Side-chain changes in a minibinder against a DUF222 domain-containing protein

The site on this DUF222 domain-containing protein from Actinomycetota poses a mixed chemical problem. Its strands expose acidic, polar and aromatic side chains beside a loop rich in proline and valine, so a binder meets charged and nonpolar surfaces close together. All structures and changes in binding described here are predicted, not measured.

Target sequence: MTLAADRELGTREFAMEDISTGVHASGFGQVGDGRSFSFHIERQQLVIEVYRPRLSGPVPVEDDVVAMATRKLTDIDLSDERSLSATVRDAVADAQRVSRATR

Starting binder sequence: PLFFRKLTLRESMRIFTKVWEILKELGYEGEDPEIEYLLSRLFIKIYEEGDEEAERAAKAIVRSLGLDADEFLRRLEEFAAAQ

The two are predicted to dock like this:
């Protein structure tokens, strides 16, 4: 396992690069440590995916996902950008690592 | 219709998140994100390279979900052109 190779760029701050509010809320941004993330609505949950620092292609694929989080929508005002952004920031910080086989 | 130019990371990610939205609008109820990942990559090939095999594959996938493949591509192409 070569986890050390994933630690490579300078530290940046968390940044929301795109955010769309509403019933189909979605967006993406930067975690602040070289990883990126995206979020979208699935059924009744906000789903957050965190990606490795270098995507394997022009958009994420399953093998790029290194952590995930979900949030129930009952506590989120999806029409309020600040509320959505705060929820996403907290979810990114709490995202649970996913396991995968080395190839 | 589509430009043959390289998309930036931001443009590609906007397309990626838009694919999720359009599929839901068309009635997709699945939980496995593999569909969205694959359709996004196929569309990038269509947009950047004019890849006709990617277009046929994307249509076949959307049709296999019971959804309107021509409408899916039309909406996504319209979104990409507005970038």
């Amino acid at each position: 396992m070569t986890l050390a190779a994933d630690r490579e760029l300078g530290t940046r701050e968390f940044a929301m690069e795109d955010i769309s509010t509403g019933v189909h809320a979605s967006g993406f941004g930067q975690v602040g440590d070289g990883r990126s993330f995206s979020f979208h609505i699935e059924r009744q949950q906000l789903v957050i995916e965190v990606y490795r620092p270098r995507l394997s292609g022009p958009v994420p694929v399953e093998d790029d996902v290194v952590a995930m989080a979900t949030r129930k929508l009952t506590d989120i005002d999806l029409s309020d950008e600040r509320s959505l952004s705060a929820t996403v920031r907290d979810a990114v910080a709490d995202a649970q690592r996913v396991s995968r086989a080395t190839r | 219709p589509l430009f043959f130019r390289k998309l930036t990371l931001r443009e590609s990610m906007r397309i990626f998140t838009k694919v999720w939205e359009i599929l839901k609008e068309l009635g997709y109820e699945g939980e496995d994100p593999e569909i969205e990942y694959l359709l996004s990559r196929l569309f990038i090939k269509i947009y950047e390279e004019g890849d006709e095999e990617a277009e046929r594959a994307a249509k076949a996938i959307v049709r296999s979900l019971g959804l309107d493949a021509d409408e899916f591509l039309r909406r996504l192409e319209e979104f990409a052109a507005a970038q």

The 83-residue binder meets the site with two helices and the loop between them. Its first helix lies across target F28, V59, P60, H40 and H24, its loop reaches target R43, and its second helix faces target E49 and the stretch from P58 to E62. Each step mutates the working design, meaning the best binder so far.

Step 1. With S to V at position 12, in the first helix, computed binding goes down sharply. The serine only grazes target P58 and V59. The valine variant cannot be placed reliably on the target, so its contacts offer no explanation, although a larger, branched side chain may fit poorly so near the target loop. Serine stays.

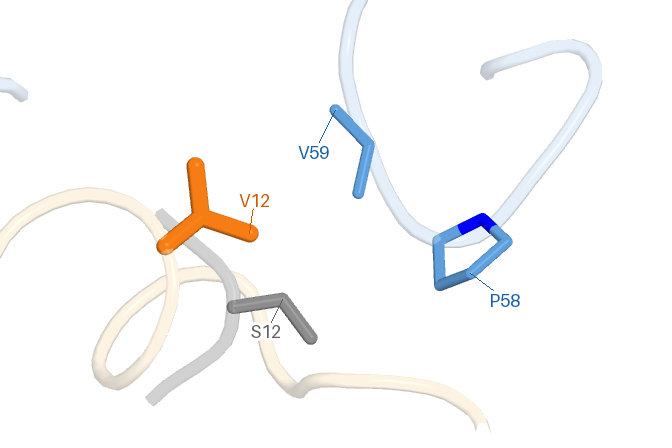
S to V at position 12 beside target P58 and V59, with the old side chain in gray, the new one in orange and target residues in blue. The close-ups each come from a single predicted structure, whose polar contacts are dashed; the description keeps to bonds found in a majority of the models.

Step 2. T to H at position 17, also in the first helix, makes the modelled interaction weaker. Threonine rests against target G27 and F28, whereas histidine lies against target S26 and G27. Losing contact with the aromatic ring is a plausible cost, and the mutation is dropped.

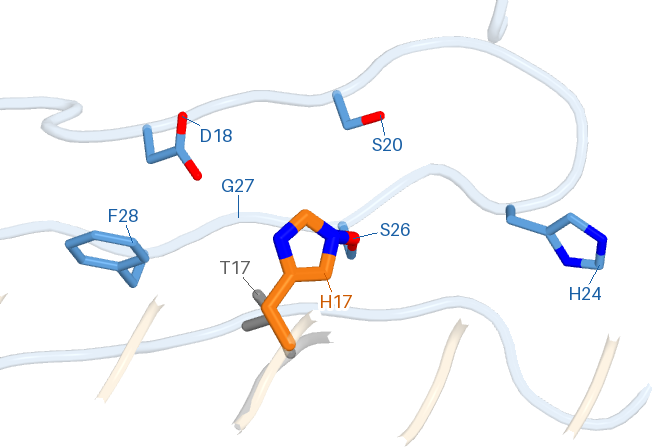
T to H at position 17, with target S26, G27 and F28 among the residues shown.

Step 3. K to G at position 24 in the first helix, together with P to R at position 33 in the second, is favored by the calculation. Binder K24 touches target H24 and forms a salt bridge with target E42; glycine instead uses its backbone to hydrogen-bond to that histidine. Binder P33 hardly reaches target E49, but arginine forms salt bridges with both target E42 and E49. A positive charge suits this acidic pair, though neither mutation is tested alone. Both enter the working design.

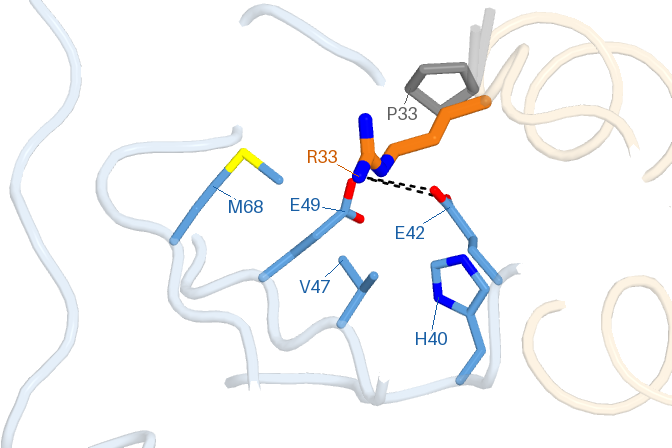
P to R at position 33, with target H40, E42, V47, E49 and M68.

Step 4. E to M at position 21, in the first helix, leaves computed binding about level. Glutamate hydrogen-bonds to target S20, while methionine simply rests against it. Trading the polar bond for nonpolar contact brings no clear gain, so the working design is unchanged.

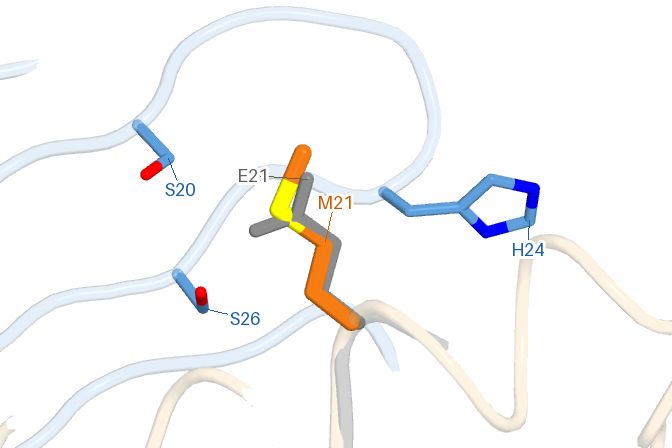
E to M at position 21, with target S20, H24 and S26.

Step 5. With E to Q at position 21, the modelled interaction gets stronger. Glutamine keeps the hydrogen bond to target S20, and elsewhere binder I44 gains contact with target P58. Since methionine also removes the charge without benefit, the advantage may lie in being neutral near an acidic surface while still hydrogen-bonding. Glutamine is carried forward.

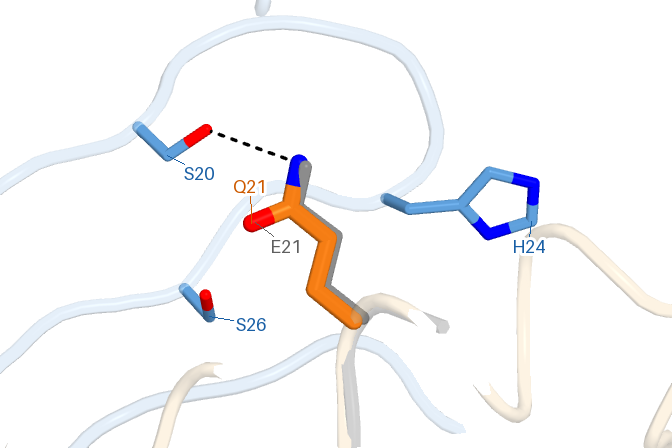
E to Q at position 21, with target S20, H24 and S26.

Step 6. L to Q at position 9, in the first helix, makes computed binding go up. Leucine has no lasting contact with the target, whereas glutamine hydrogen-bonds to the backbone of target P58. Even a nonpolar loop offers backbone carbonyls to a donor, and this new bond probably accounts for the gain. The mutation is kept.

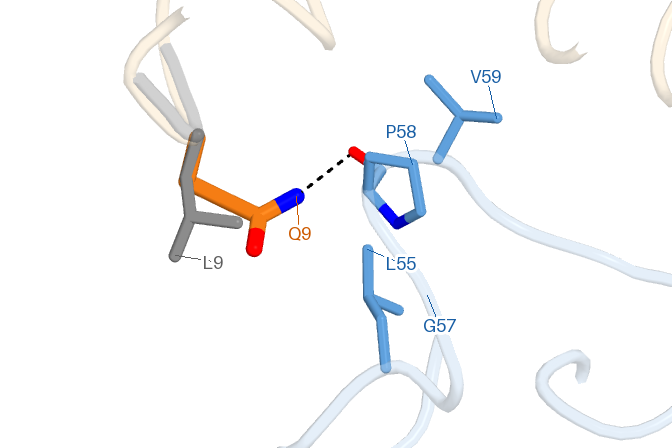
L to Q at position 9, with target L55, G57, P58 and V59.

Step 7. F to E at position 16, in the first helix, is strongly disfavored by the calculation. Both side chains touch target V59 and P60, but glutamate puts a charge where an aromatic ring covers nonpolar surface, probably at a high cost in shed water. Nearby contacts also shift: binder Y37 trades its packing against target E49 for P60, and binder R33 and I44 lose packing against target E42 and V59, respectively. Phenylalanine stays.

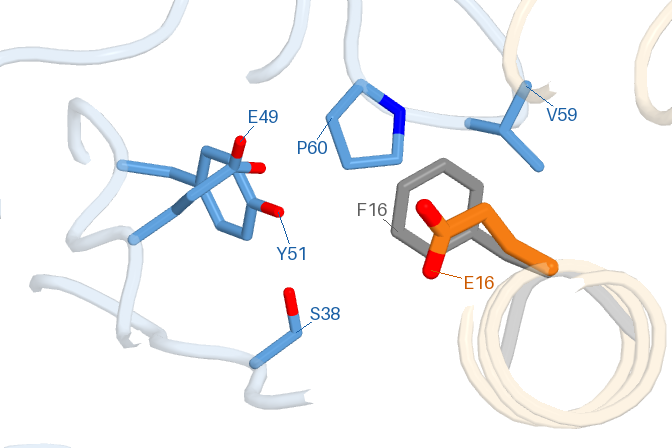
F to E at position 16, with target S38, E49, Y51, V59 and P60.

Step 8. After M to Q at position 13, in the first helix, the modelled interaction gets much weaker. Methionine spans target F28 and P60, while glutamine touches only F28. The similarly sized but polar amide appears unable to fill this hydrophobic space, and a new contact between binder E31 and target E42 does not compensate. Methionine is retained.

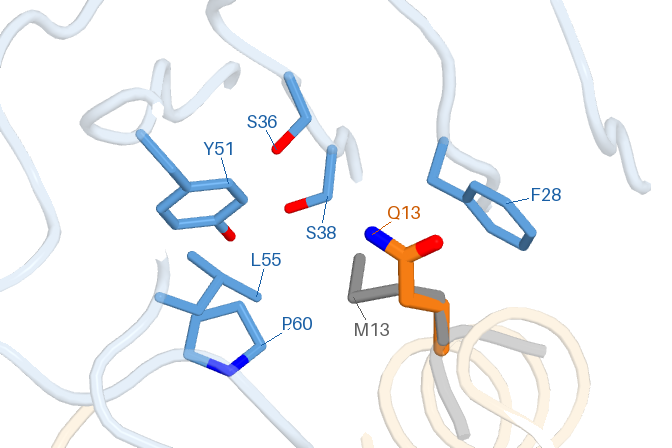
M to Q at position 13, with target residues including F28, Y51, L55 and P60.

Step 9. F to Y at position 16 and W to K at position 20, both in the first helix, make computed binding go down steeply. Tyrosine keeps the contacts with target V59 and P60 and adds a hydrogen bond to target E49. Lysine touches target H40, as tryptophan does, and adds hydrogen bonds to target S38 and H40 and a salt bridge to E49. Meanwhile, binder R33 exchanges its salt bridge with target E42 for one with E62, and binder E36 comes near the like-charged target E49. The new bonds may not repay the burial of polar groups, but the loss cannot be assigned to either mutation. Neither is kept.

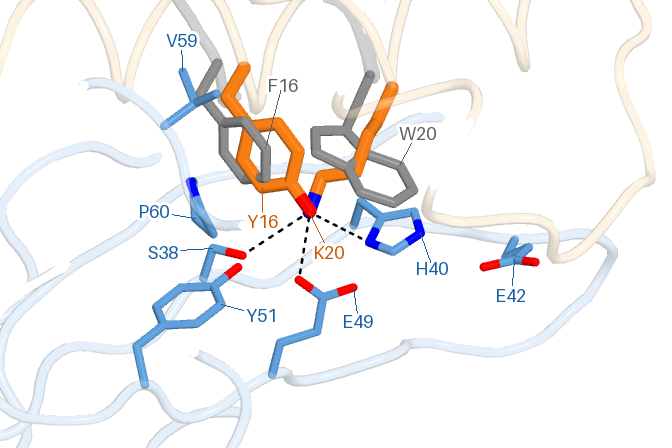
F to Y at position 16 and W to K at position 20, with target residues including S38, H40, E49, V59 and P60.

Step 10. The calculation is essentially indifferent to E to M at position 29, in the binder loop. Both side chains only skim target R43, so there seems to be little interaction to lose or gain. Glutamate stays.

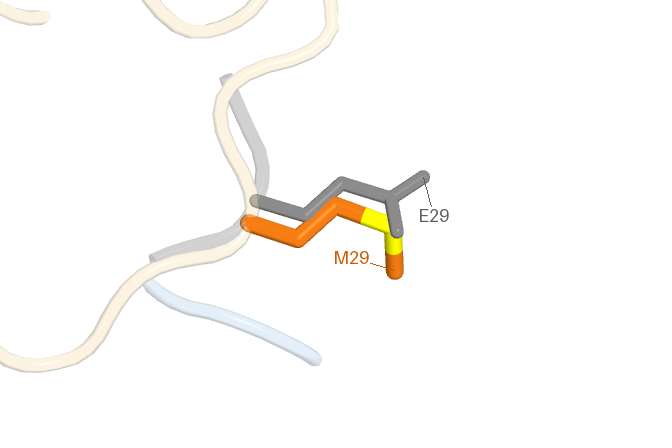
E to M at position 29, with no target residue near enough to be drawn.

Step 11. E to Y at position 29 leaves the modelled interaction about as strong as before. Tyrosine makes fuller contact with target R43 than glutamate does, while binder I44 loses contact with target V59. These changes may offset each other or both be minor, and the mutation is not adopted.

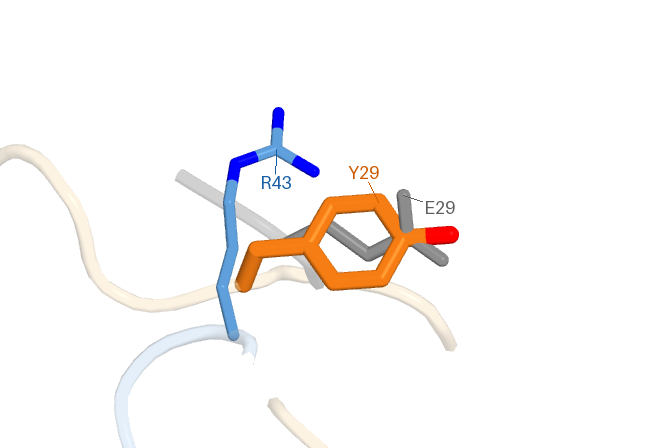
E to Y at position 29, with target R43.

Step 12. With E to V at position 29, computed binding holds roughly steady. Valine, like glutamate, scarcely reaches target R43, and a new contact between binder W20 and target E42 brings no evident benefit. Such different side chains faring alike suggests a peripheral position. The working design is unchanged.

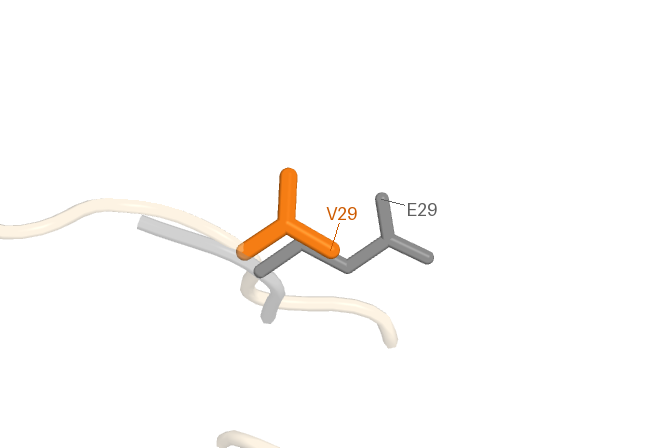
E to V at position 29, with no target residue within drawing range.

Step 13. E to D at position 25 in the first helix, combined with E to Y at position 34 in the second, is disfavored by the calculation. The shorter aspartate nearly loses the contact that binder E25 makes with target H24. Tyrosine removes a negative charge near target E62 but finds no stable partner. The reduced histidine contact may outweigh any relief of repulsion, although the two effects are not separated. Both mutations are dropped.

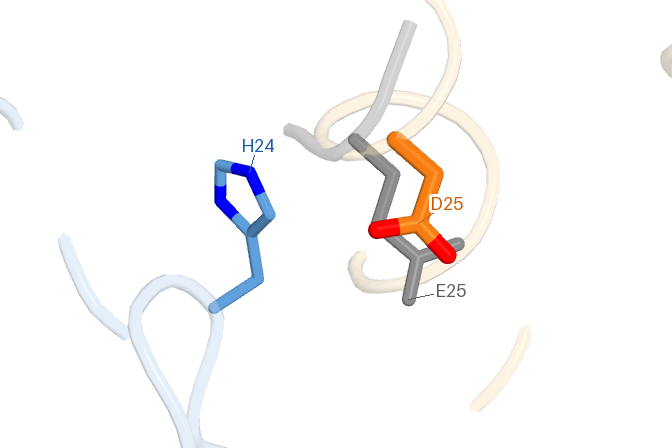
E to D at position 25, with target H24.

Step 14. E to Q at position 25 has little effect on computed binding. Glutamine has the same reach as glutamate and still lies against target H24, suggesting that this contact does not need a charge. Binder Q21 gains a hydrogen bond to the backbone of that histidine without a clear benefit. Glutamate remains.

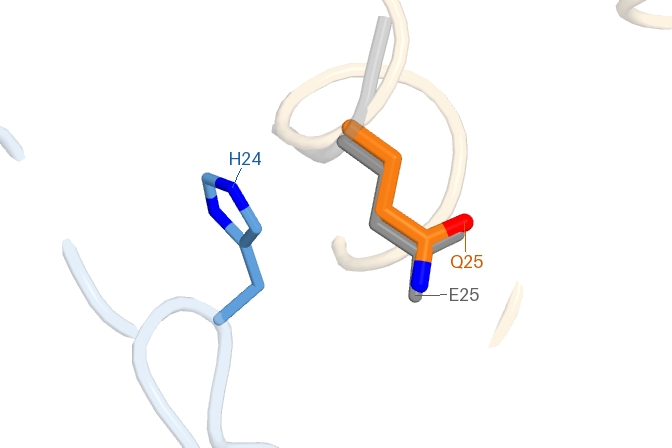
E to Q at position 25, with target H24.

Step 15. W to I at position 20 in the first helix and E to D at position 31 in the loop leave the modelled interaction much the same. Isoleucine preserves the contact with target H40. Aspartate keeps the salt bridge to target R43 but now lies against the like-charged target E42. Binder R33 loses its packing and salt bridge with target E42, and binder Y37 gains contact with target P60. A smaller hydrophobic residue seems tolerable at position 20, at least in this pairing. Neither mutation is carried forward.

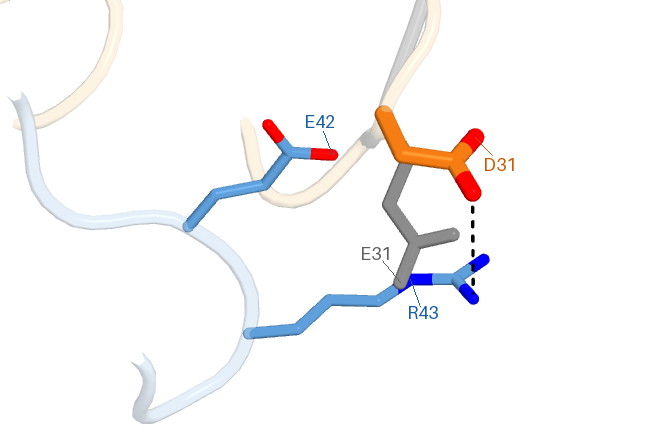
E to D at position 31, with target E42 and R43.

Step 16. With E to V at position 36 and Y to R at position 37, both in the second helix, computed binding goes up. Tyrosine hydrogen-bonds to target E49 and lies against target E49, V61 and E62. Arginine forms a salt bridge with target E49, hydrogen-bonds to the backbone of target P60 and still touches V61, although binder I44 loses contact with target V59. Position 36 has no stable target contact before or after. The arginine bonds are a plausible cause, but removing a negative charge near an acidic surface may also help. Both mutations are kept.

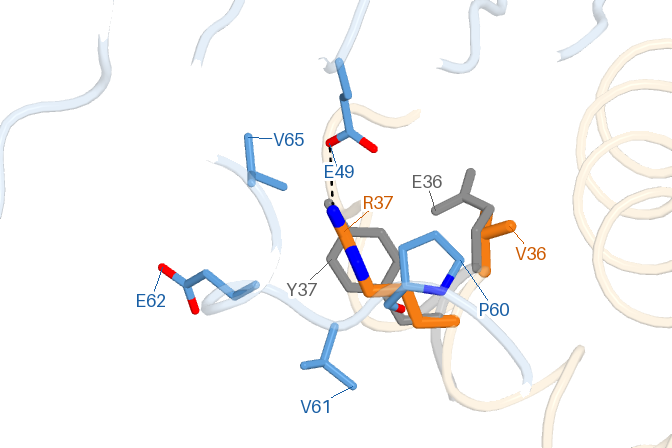
Y to R at position 37 and E to V at position 36, with target E49, P60, V61, E62 and V65.

The best design overall combines L to Q at position 9, E to Q at position 21, K to G at position 24, P to R at position 33, E to V at position 36 and Y to R at position 37. Its computed binding is far stronger than that of the starting binder, and its interface is predicted with confidence.

Final binder sequence: PLFFRKLTQRESMRIFTKVWQILGELGYEGEDREIVRLLSRLFIKIYEEGDEEAERAAKAIVRSLGLDADEFLRRLEEFAAAQ

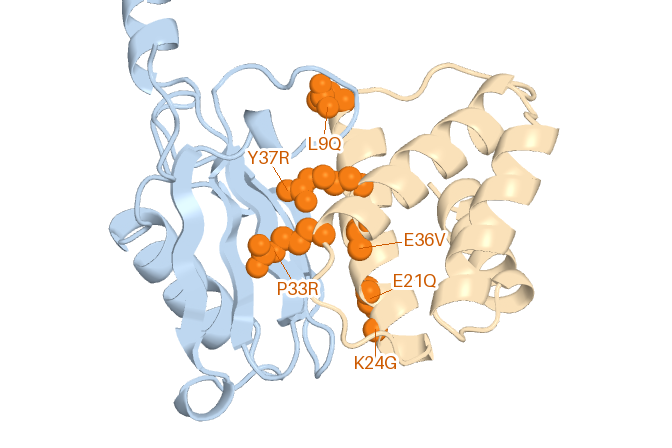
The whole final complex, with the target in pale blue, the binder in pale orange and the side chains that differ from the start as orange spheres.

The predictions favor a hydrophobic center, with binder M13 and F16 covering target F28, V59 and P60, and a nonpolar residue at position 20 against target H40. Around it they favor neutral hydrogen-bonding side chains: binder Q9 for the backbone of target P58 and binder Q21 for target S20. Binder R33 and R37 pair with target E42 and E49, respectively, though each is tested only alongside another mutation, to glycine at position 24 or valine at position 36. Salt bridges from binder R10 to target E17 and from binder E31 to target R43 persist from the start, while position 29 accepts varied side chains.

The calculation disfavors the polar or charged replacements tried in the hydrophobic center, even when they add hydrogen bonds. It also disfavors valine in place of binder S12 and histidine in place of binder T17, where the smaller original side chains appear to fit better.